A phenylalanine on a helix of the target, a YbjN domain-containing protein, sits among charged side chains and beside a stretch of strands. Together they form the site for a helical minibinder of 81 residues.

Target sequence: MSVPFAVPNDECTPYPLTFERLLSHVHEMGYELDVIAEGRAAGAVFDSVPFLISIDQSGRFLSIRAMWETGLDVPRSTRPLFAAADSWNREKYFPTVYSMPSEQGTSIVFADFVLDTAAGVSKDQLTQNVSAGVSTGISAIEYMKQAAEQTLGWTDPRAK

Starting binder sequence: SLSRRLRVLANLPLVKQRVTKYLRSFGISDKLIKSFLVLIDAFFAGEDDSEYMFDLFIRNLARYLKLNPEQAQQLKDIFNS

Predicted structure:
């Protein structure tokens, strides 16, 4: 629940980010979000990549997280995916890439873009950071898929 | 001195117990802790005992858990003892 505040009349003045503001802004950018947790998190799909867009419990950190369910067996895929994620993370400022096991014993890859909004965020900043989070998240997932093709024999189950 | 991999494997139940205790201190659910324990099994079953690969394992866990450098070192220390 946000505290009421004056909304600046320009695109460059920072003001507090609420979840309601985030949803409105992303909708104005032309994207559809599905609220998963009221006041906290929404899902989306961009270029066939699922995303979770959320604000943490403190209200301070905006997270734009791309996700990829690889279907790859955890014992075989863990070390190659760590190495691929490291190669991305050493070369790129964001997003940060990592992997974890699913309940099914397969690896899930995450790419996290996090913005600290403690000082607020302007309309221009929000547009630029959401766009960057989405575009770099898609790029990071594509990089990881290519790495998995090369090192693990992964094939896109939808490819012909 | 024995390698980290051999020390961890020889003491795997204790290492898992200490990781579980540490992760619970952050409020991590038992379901998610089970996933981390699976990751430990998968990682230490591998033959590559290099510091590089171990550093990647620690960094991967720290990124998921959002650990600061001190917390990441505390996690690392569990595997070094």
């Amino acid at each position: 629940m946000s505290v009421p505040f004056a909304v600046p009349n320009d695109e460059c003045t920072p003001y507090p980010l609420t979840f309601e503001r985030l949803l409105s802004h992303v909708h104005e950018m032309g994207y559809e979000l599905d609220v998963i947790a009221e006041g906290r998190a929404a899902g989306a799909v961009f270029d066939s990549v699922p995303f979770l867009i959320s604000i943490d419990q403190s209200g301070r950190f905006l997270s734009i997280r791309a996700m990829w369910e690889t279907g790859l067996d955890v014992p075989r895929s863990t070390r190659p995916l760590f190495a691929a994620a490291d190669s991305w993370n050493r070369e790129k400022y964001f997003p940060t890439v990592y992997s974890m096991p699913s309940e099914q014993g397969t690896s899930i890859v995450f790419a996290d873009f996090v913005l600290d909004t403690a000082a607020g965020v302007s309309k221009d900043q929000l547009t630029q950071n959401v766009s960057a989070g989405v575009s770099t998240g898609i790029s990071a997932i594509e990089y990881m898929k290519q790495a998995a093709e090369q090192t693990l024999g992964w094939t896109d189950p939808r490819a012909k | 001195s024995l390698s980290r991999r051999l020390r961890v494997l020889a003491n795997l139940p204790l290492v898992k117990q200490r990781v579980t205790k540490y992760l619970r201190s952050f409020g991590i659910s038992d379901k998610l802790i089970k996933s981390f324990l699976v990751l430990i099994d998968a990682f230490f079953a591998g033959e590559d005992d290099s510091e590089y690969m171990f550093d990647l394992f620690i960094r991967n866990l720290a990124r998921y858990l959002k650990l600061n450098p001190e917390q990441a070192q505390q996690l690392k220390d569990i595997f070094n003892s």

The binder's second and third helices meet that phenylalanine, F82, and reach across to target Y98, M100 and P101. All structures and changes in binding here are computed, not measured. Each step tests an edit against the baseline, the best design so far.

Suppose F43E is introduced into the starting binder. What happens to binding? It is predicted to stay put. In the second helix, F43 rests against target R79 and F82. Glutamate gives up that packing but keeps the backbone hydrogen bond to R79. New contacts with target S102 and E103 may offset the loss. The starting design remains the baseline.

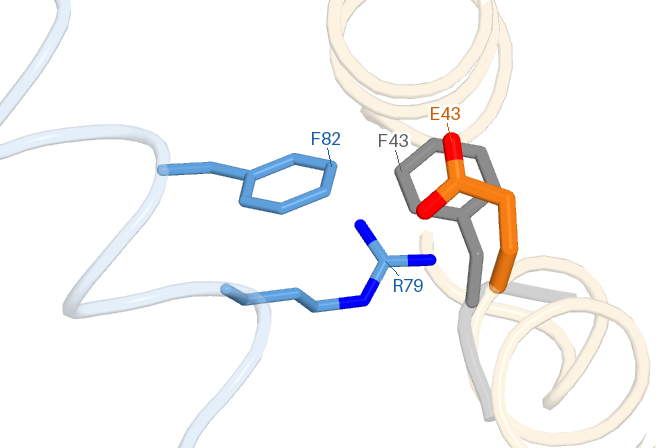
F43E is shown with the old side chain in gray, the new one in orange, and target R79 and F82 in blue. These views use one predicted model apiece and draw its polar contacts as dashes; only those that persist from model to model count as bonds in the text.

What is the net effect of altering the baseline with S35P? A large predicted gain in binding. This second-helix serine only grazes target P101, while proline brushes both M100 and P101, and binder M53 gains contact with target F82. A rigid, nonpolar ring may suit this greasy patch better than a hydroxyl, though such light contacts hardly explain the size of the gain. S35P is carried forward.

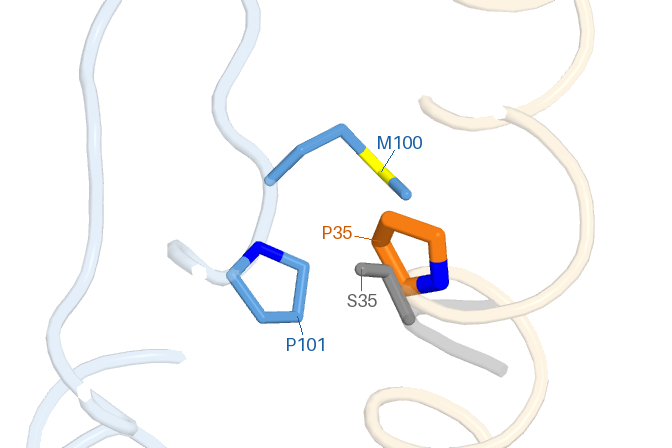
S35P is shown beside target M100 and P101.

How is binding affected by F57D? Very negatively, in the prediction. F57, in the third helix, lies against target F82, and with aspartate the binder has no reliably modelled placement. Putting a charge against a nonpolar ring is probably costly. The edit is dropped.

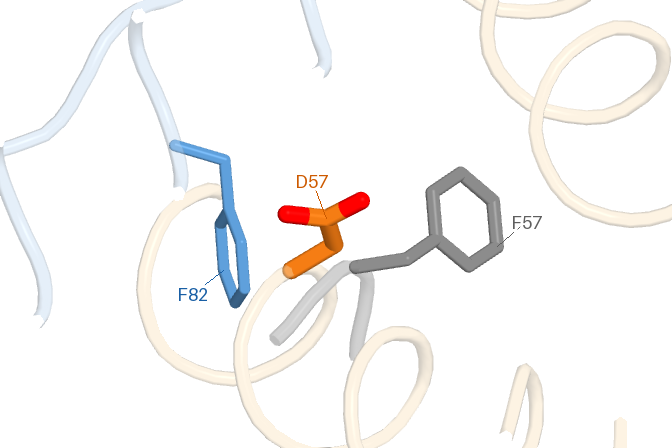
F57D is shown with target F82.

Is Q73K expected to improve, impair or maintain binding? It likely maintains it. Neither glutamine nor lysine makes lasting contact with the target from this fourth-helix position, so the added charge presumably has little to act on. The baseline keeps Q73.

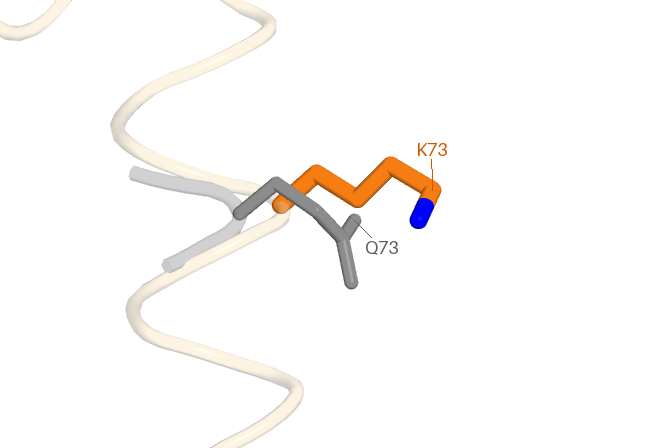
Q73K is shown with no target residue near enough to draw.

If F43D is introduced, what happens to binding? Predicted binding decreases sharply. Phenylalanine's contacts with target R79 and F82 give way to a complex that cannot be modelled with confidence. Charge alone seems an insufficient reason, since glutamate is tolerated in the starting design. Aspartate's shorter reach, its poor fit in helices or the changed baseline could matter. F43 stays.

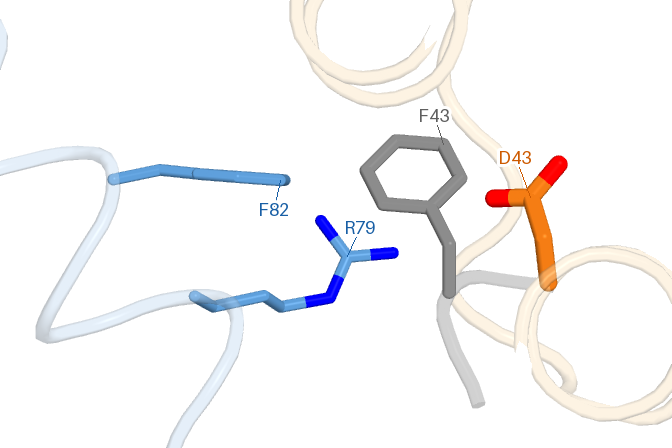
F43D is shown with target R79 and F82.

What net effect does G46W have? A large loss in predicted binding. The loop glycine scarcely reaches target R79, whereas tryptophan presses against it. However, the binder shifts, losing the backbone hydrogen bond from its F43 to target R79 and its contact with target V74. The bulky ring may be hard to accommodate here, and glycine is retained.

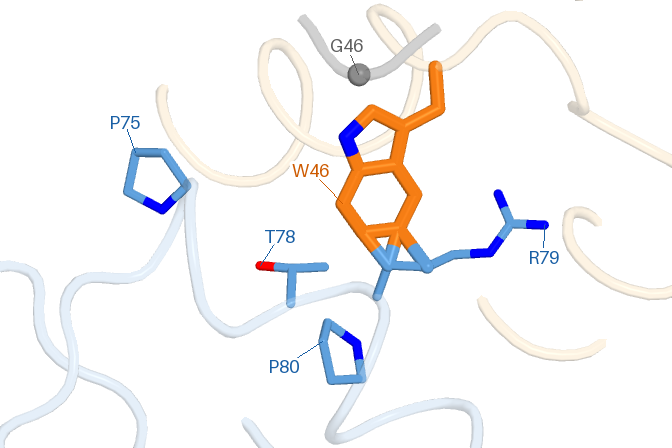
G46W is shown near target P75, T78, R79 and P80.

How does binding respond to L56Y? Negatively, by prediction. In the third helix, L56 touches target F82 and D86. Tyrosine keeps both contacts and adds a hydrogen bond to target N89, but the binder moves and its L39 loses contact with target F82. The disturbed packing seems to outweigh the new bond, so the baseline is unchanged.

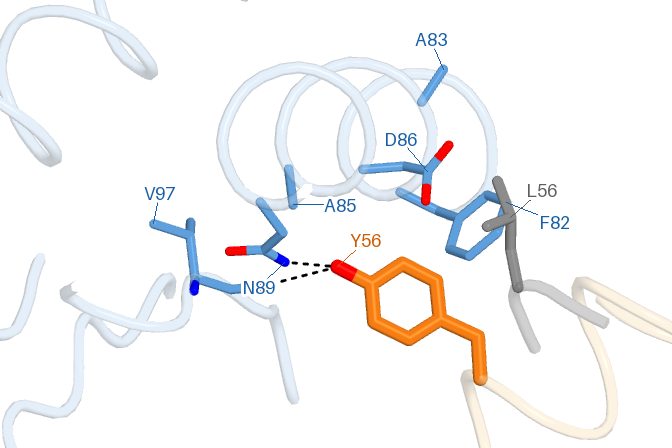
L56Y is shown among target residues including F82, D86 and N89.

Would L56V improve, impair or maintain binding? It is predicted to impair it severely. Valine still meets target F82 and D86, but amid other contact changes, binder M53 parts from target F82 and binder N60 from target Y98. With both a larger and a smaller residue faring worse, leucine's shape appears to fit best of the three, and it stays.

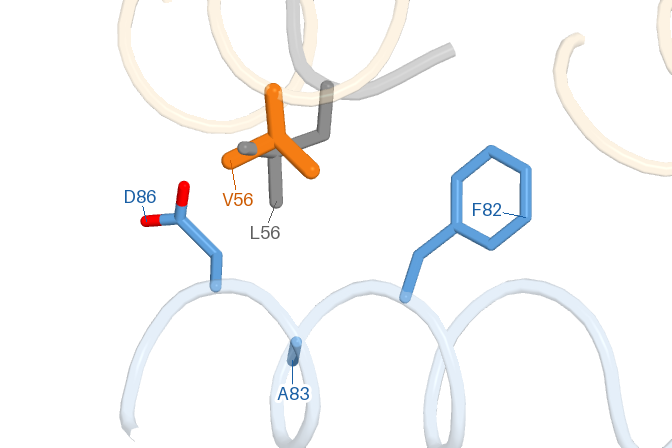
L56V is shown with target F82, A83 and D86.

What happens to binding when F57I is introduced? Computed binding falls steeply. Where phenylalanine contacts target F82, isoleucine leaves no dependable model of the complex. Taken with the aspartate result, this suggests that being nonpolar is not enough and that the ring's size or flatness matters. The baseline keeps F57.

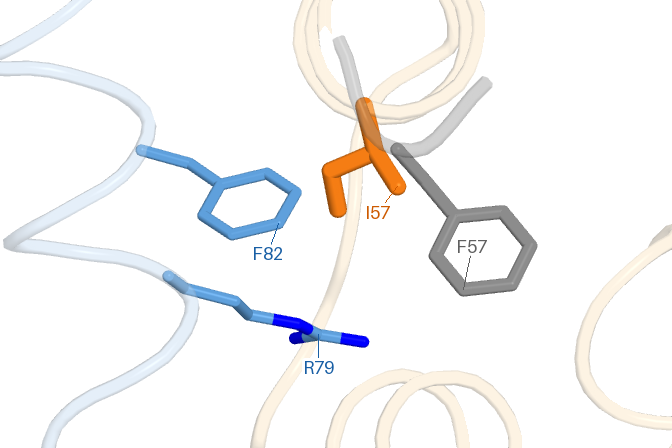
F57I is shown beside target R79 and F82.

What is the net effect of making the R63N variant? A net gain in predicted binding. At this third-helix position, both residues lie against target T96 and Y98. Elsewhere, target D86 gains a salt bridge with binder R59 and loses a hydrogen bond with binder Y52. Removing a positive charge one turn from R59 may help that bridge form. R63N joins S35P in the baseline.

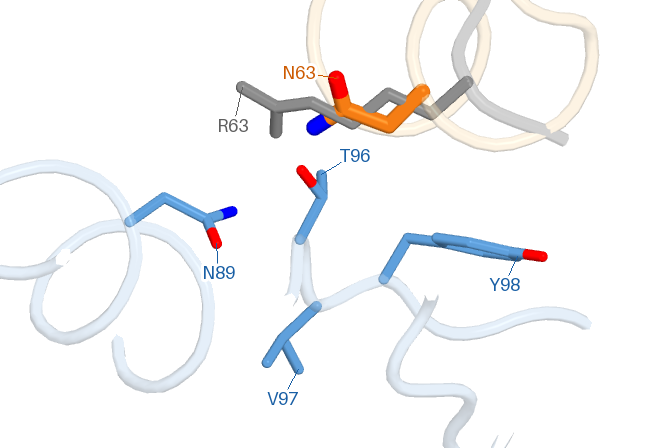
R63N is shown with target N89, T96, V97 and Y98.

How is binding affected by F43M? Negatively, as modelled. Methionine preserves the packing and backbone hydrogen bond with target R79 but loses target F82. The ring contact may be useful in this baseline, although the earlier glutamate result argues that it is not always essential. The edit is set aside.

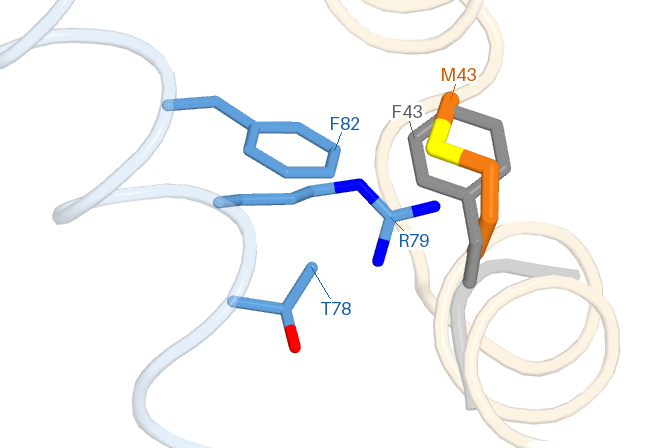
F43M is shown with target T78, R79 and F82.

Is Y64M likely to improve, impair or maintain binding? It is expected to impair it. Tyrosine and methionine both reach target Y98 and M100 from the third helix, but after the edit binder L39 loses target M100, and binder D48 no longer nestles against target R79. A broad ring may cover this strand surface better than a flexible chain. Y64 is retained.

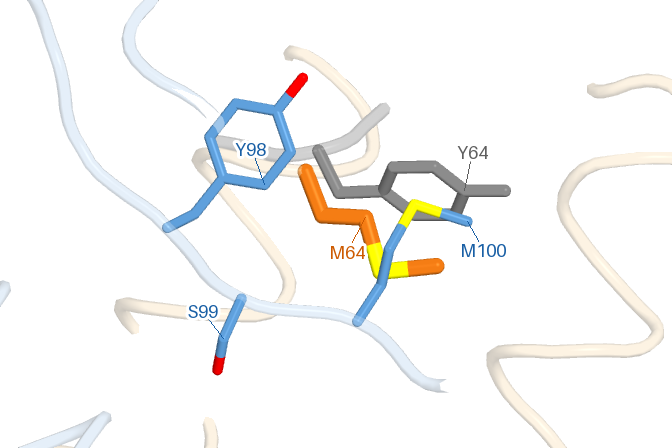
Y64M is shown beside target Y98, S99 and M100.

Suppose F36V is introduced. What happens to binding? Predicted binding increases. Both side chains only skim target M100 from the second helix, and nothing else changes at the interface, so the contacts do not explain the gain. The baseline becomes S35P+F36V+R63N.

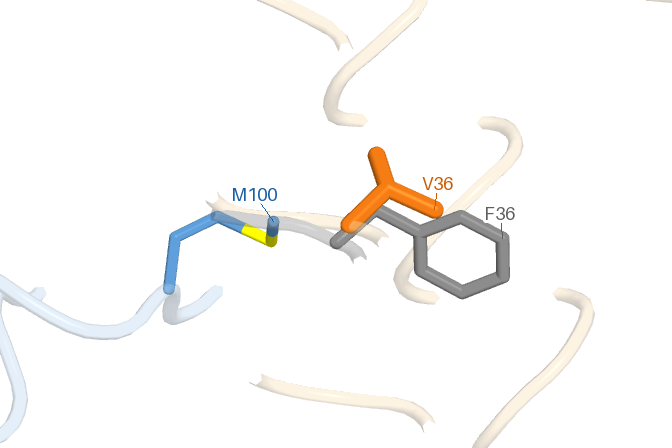
F36V is shown with target M100.

What is the net effect when the baseline takes on N60M? A large predicted loss in binding. In the third helix, N60 touches target F82 and Y98 and hydrogen-bonds to the backbone of target S99. Methionine keeps the packing and adds target A85, but loses that bond, while binder P35 and M53 also lose contacts. Extra nonpolar surface probably cannot replace a polar partner for the strand's backbone. N60 stays.

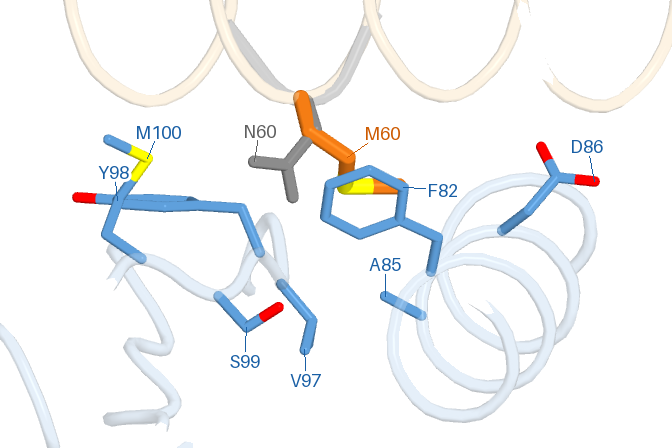
N60M is shown among target residues including F82, A85, Y98 and S99.

How is binding affected by N63Y? It isn't, really, according to the prediction. Tyrosine meets target T96 and Y98, just as asparagine does. Binder Y52 regains its hydrogen bond to target D86, while binder P35 loses its packing against target P101. Two very different neutral residues performing alike suggests that the earlier gain comes from removing arginine. The baseline keeps N63.

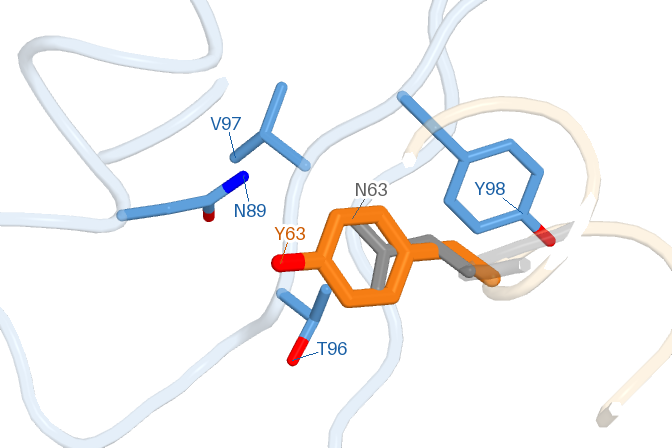
N63Y is shown with target N89, T96, V97 and Y98.

The best design overall is S35P+F36V+R63N, which has a confidently modelled interface and is predicted to bind far better than the start.

Final binder sequence: SLSRRLRVLANLPLVKQRVTKYLRSFGISDKLIKPVLVLIDAFFAGEDDSEYMFDLFIRNLANYLKLNPEQAQQLKDIFNS

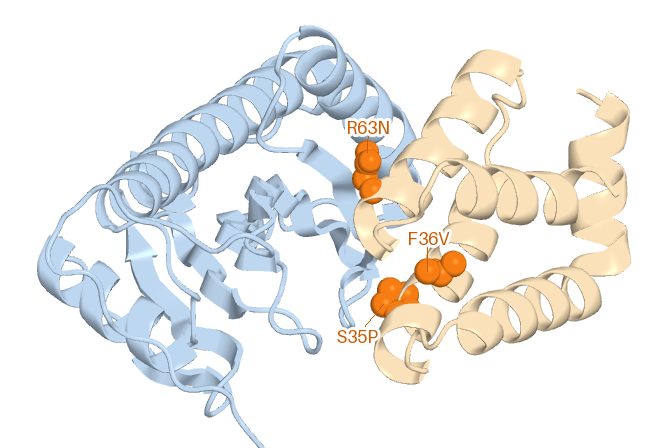
The whole final complex shows the target in pale blue and the binder in pale orange, with side chains that differ from the start as orange spheres.

The predictions favor a binder that surrounds target F82 with well-fitted nonpolar side chains: phenylalanine at 57, leucine at 56 and, in the improved designs, phenylalanine at 43, accompanied by L39 and M53. Along the target's strands, they favor proline at binder position 35, valine over phenylalanine at 36, asparagine at 60 to bond with the backbone, a neutral residue at 63 and tyrosine at 64. Binder R59 and K66 form modelled salt bridges with target D86 and D112, respectively, though no step tests them.

The predictions disfavor aspartate at binder positions 43 and 57, tryptophan in the loop at 46, resizing L56, and trading the rings at 43, 57 or 64 for the nonaromatic hydrophobic residues tried. They also weigh against an added contact that shifts the binder or costs the hydrogen bond to target S99.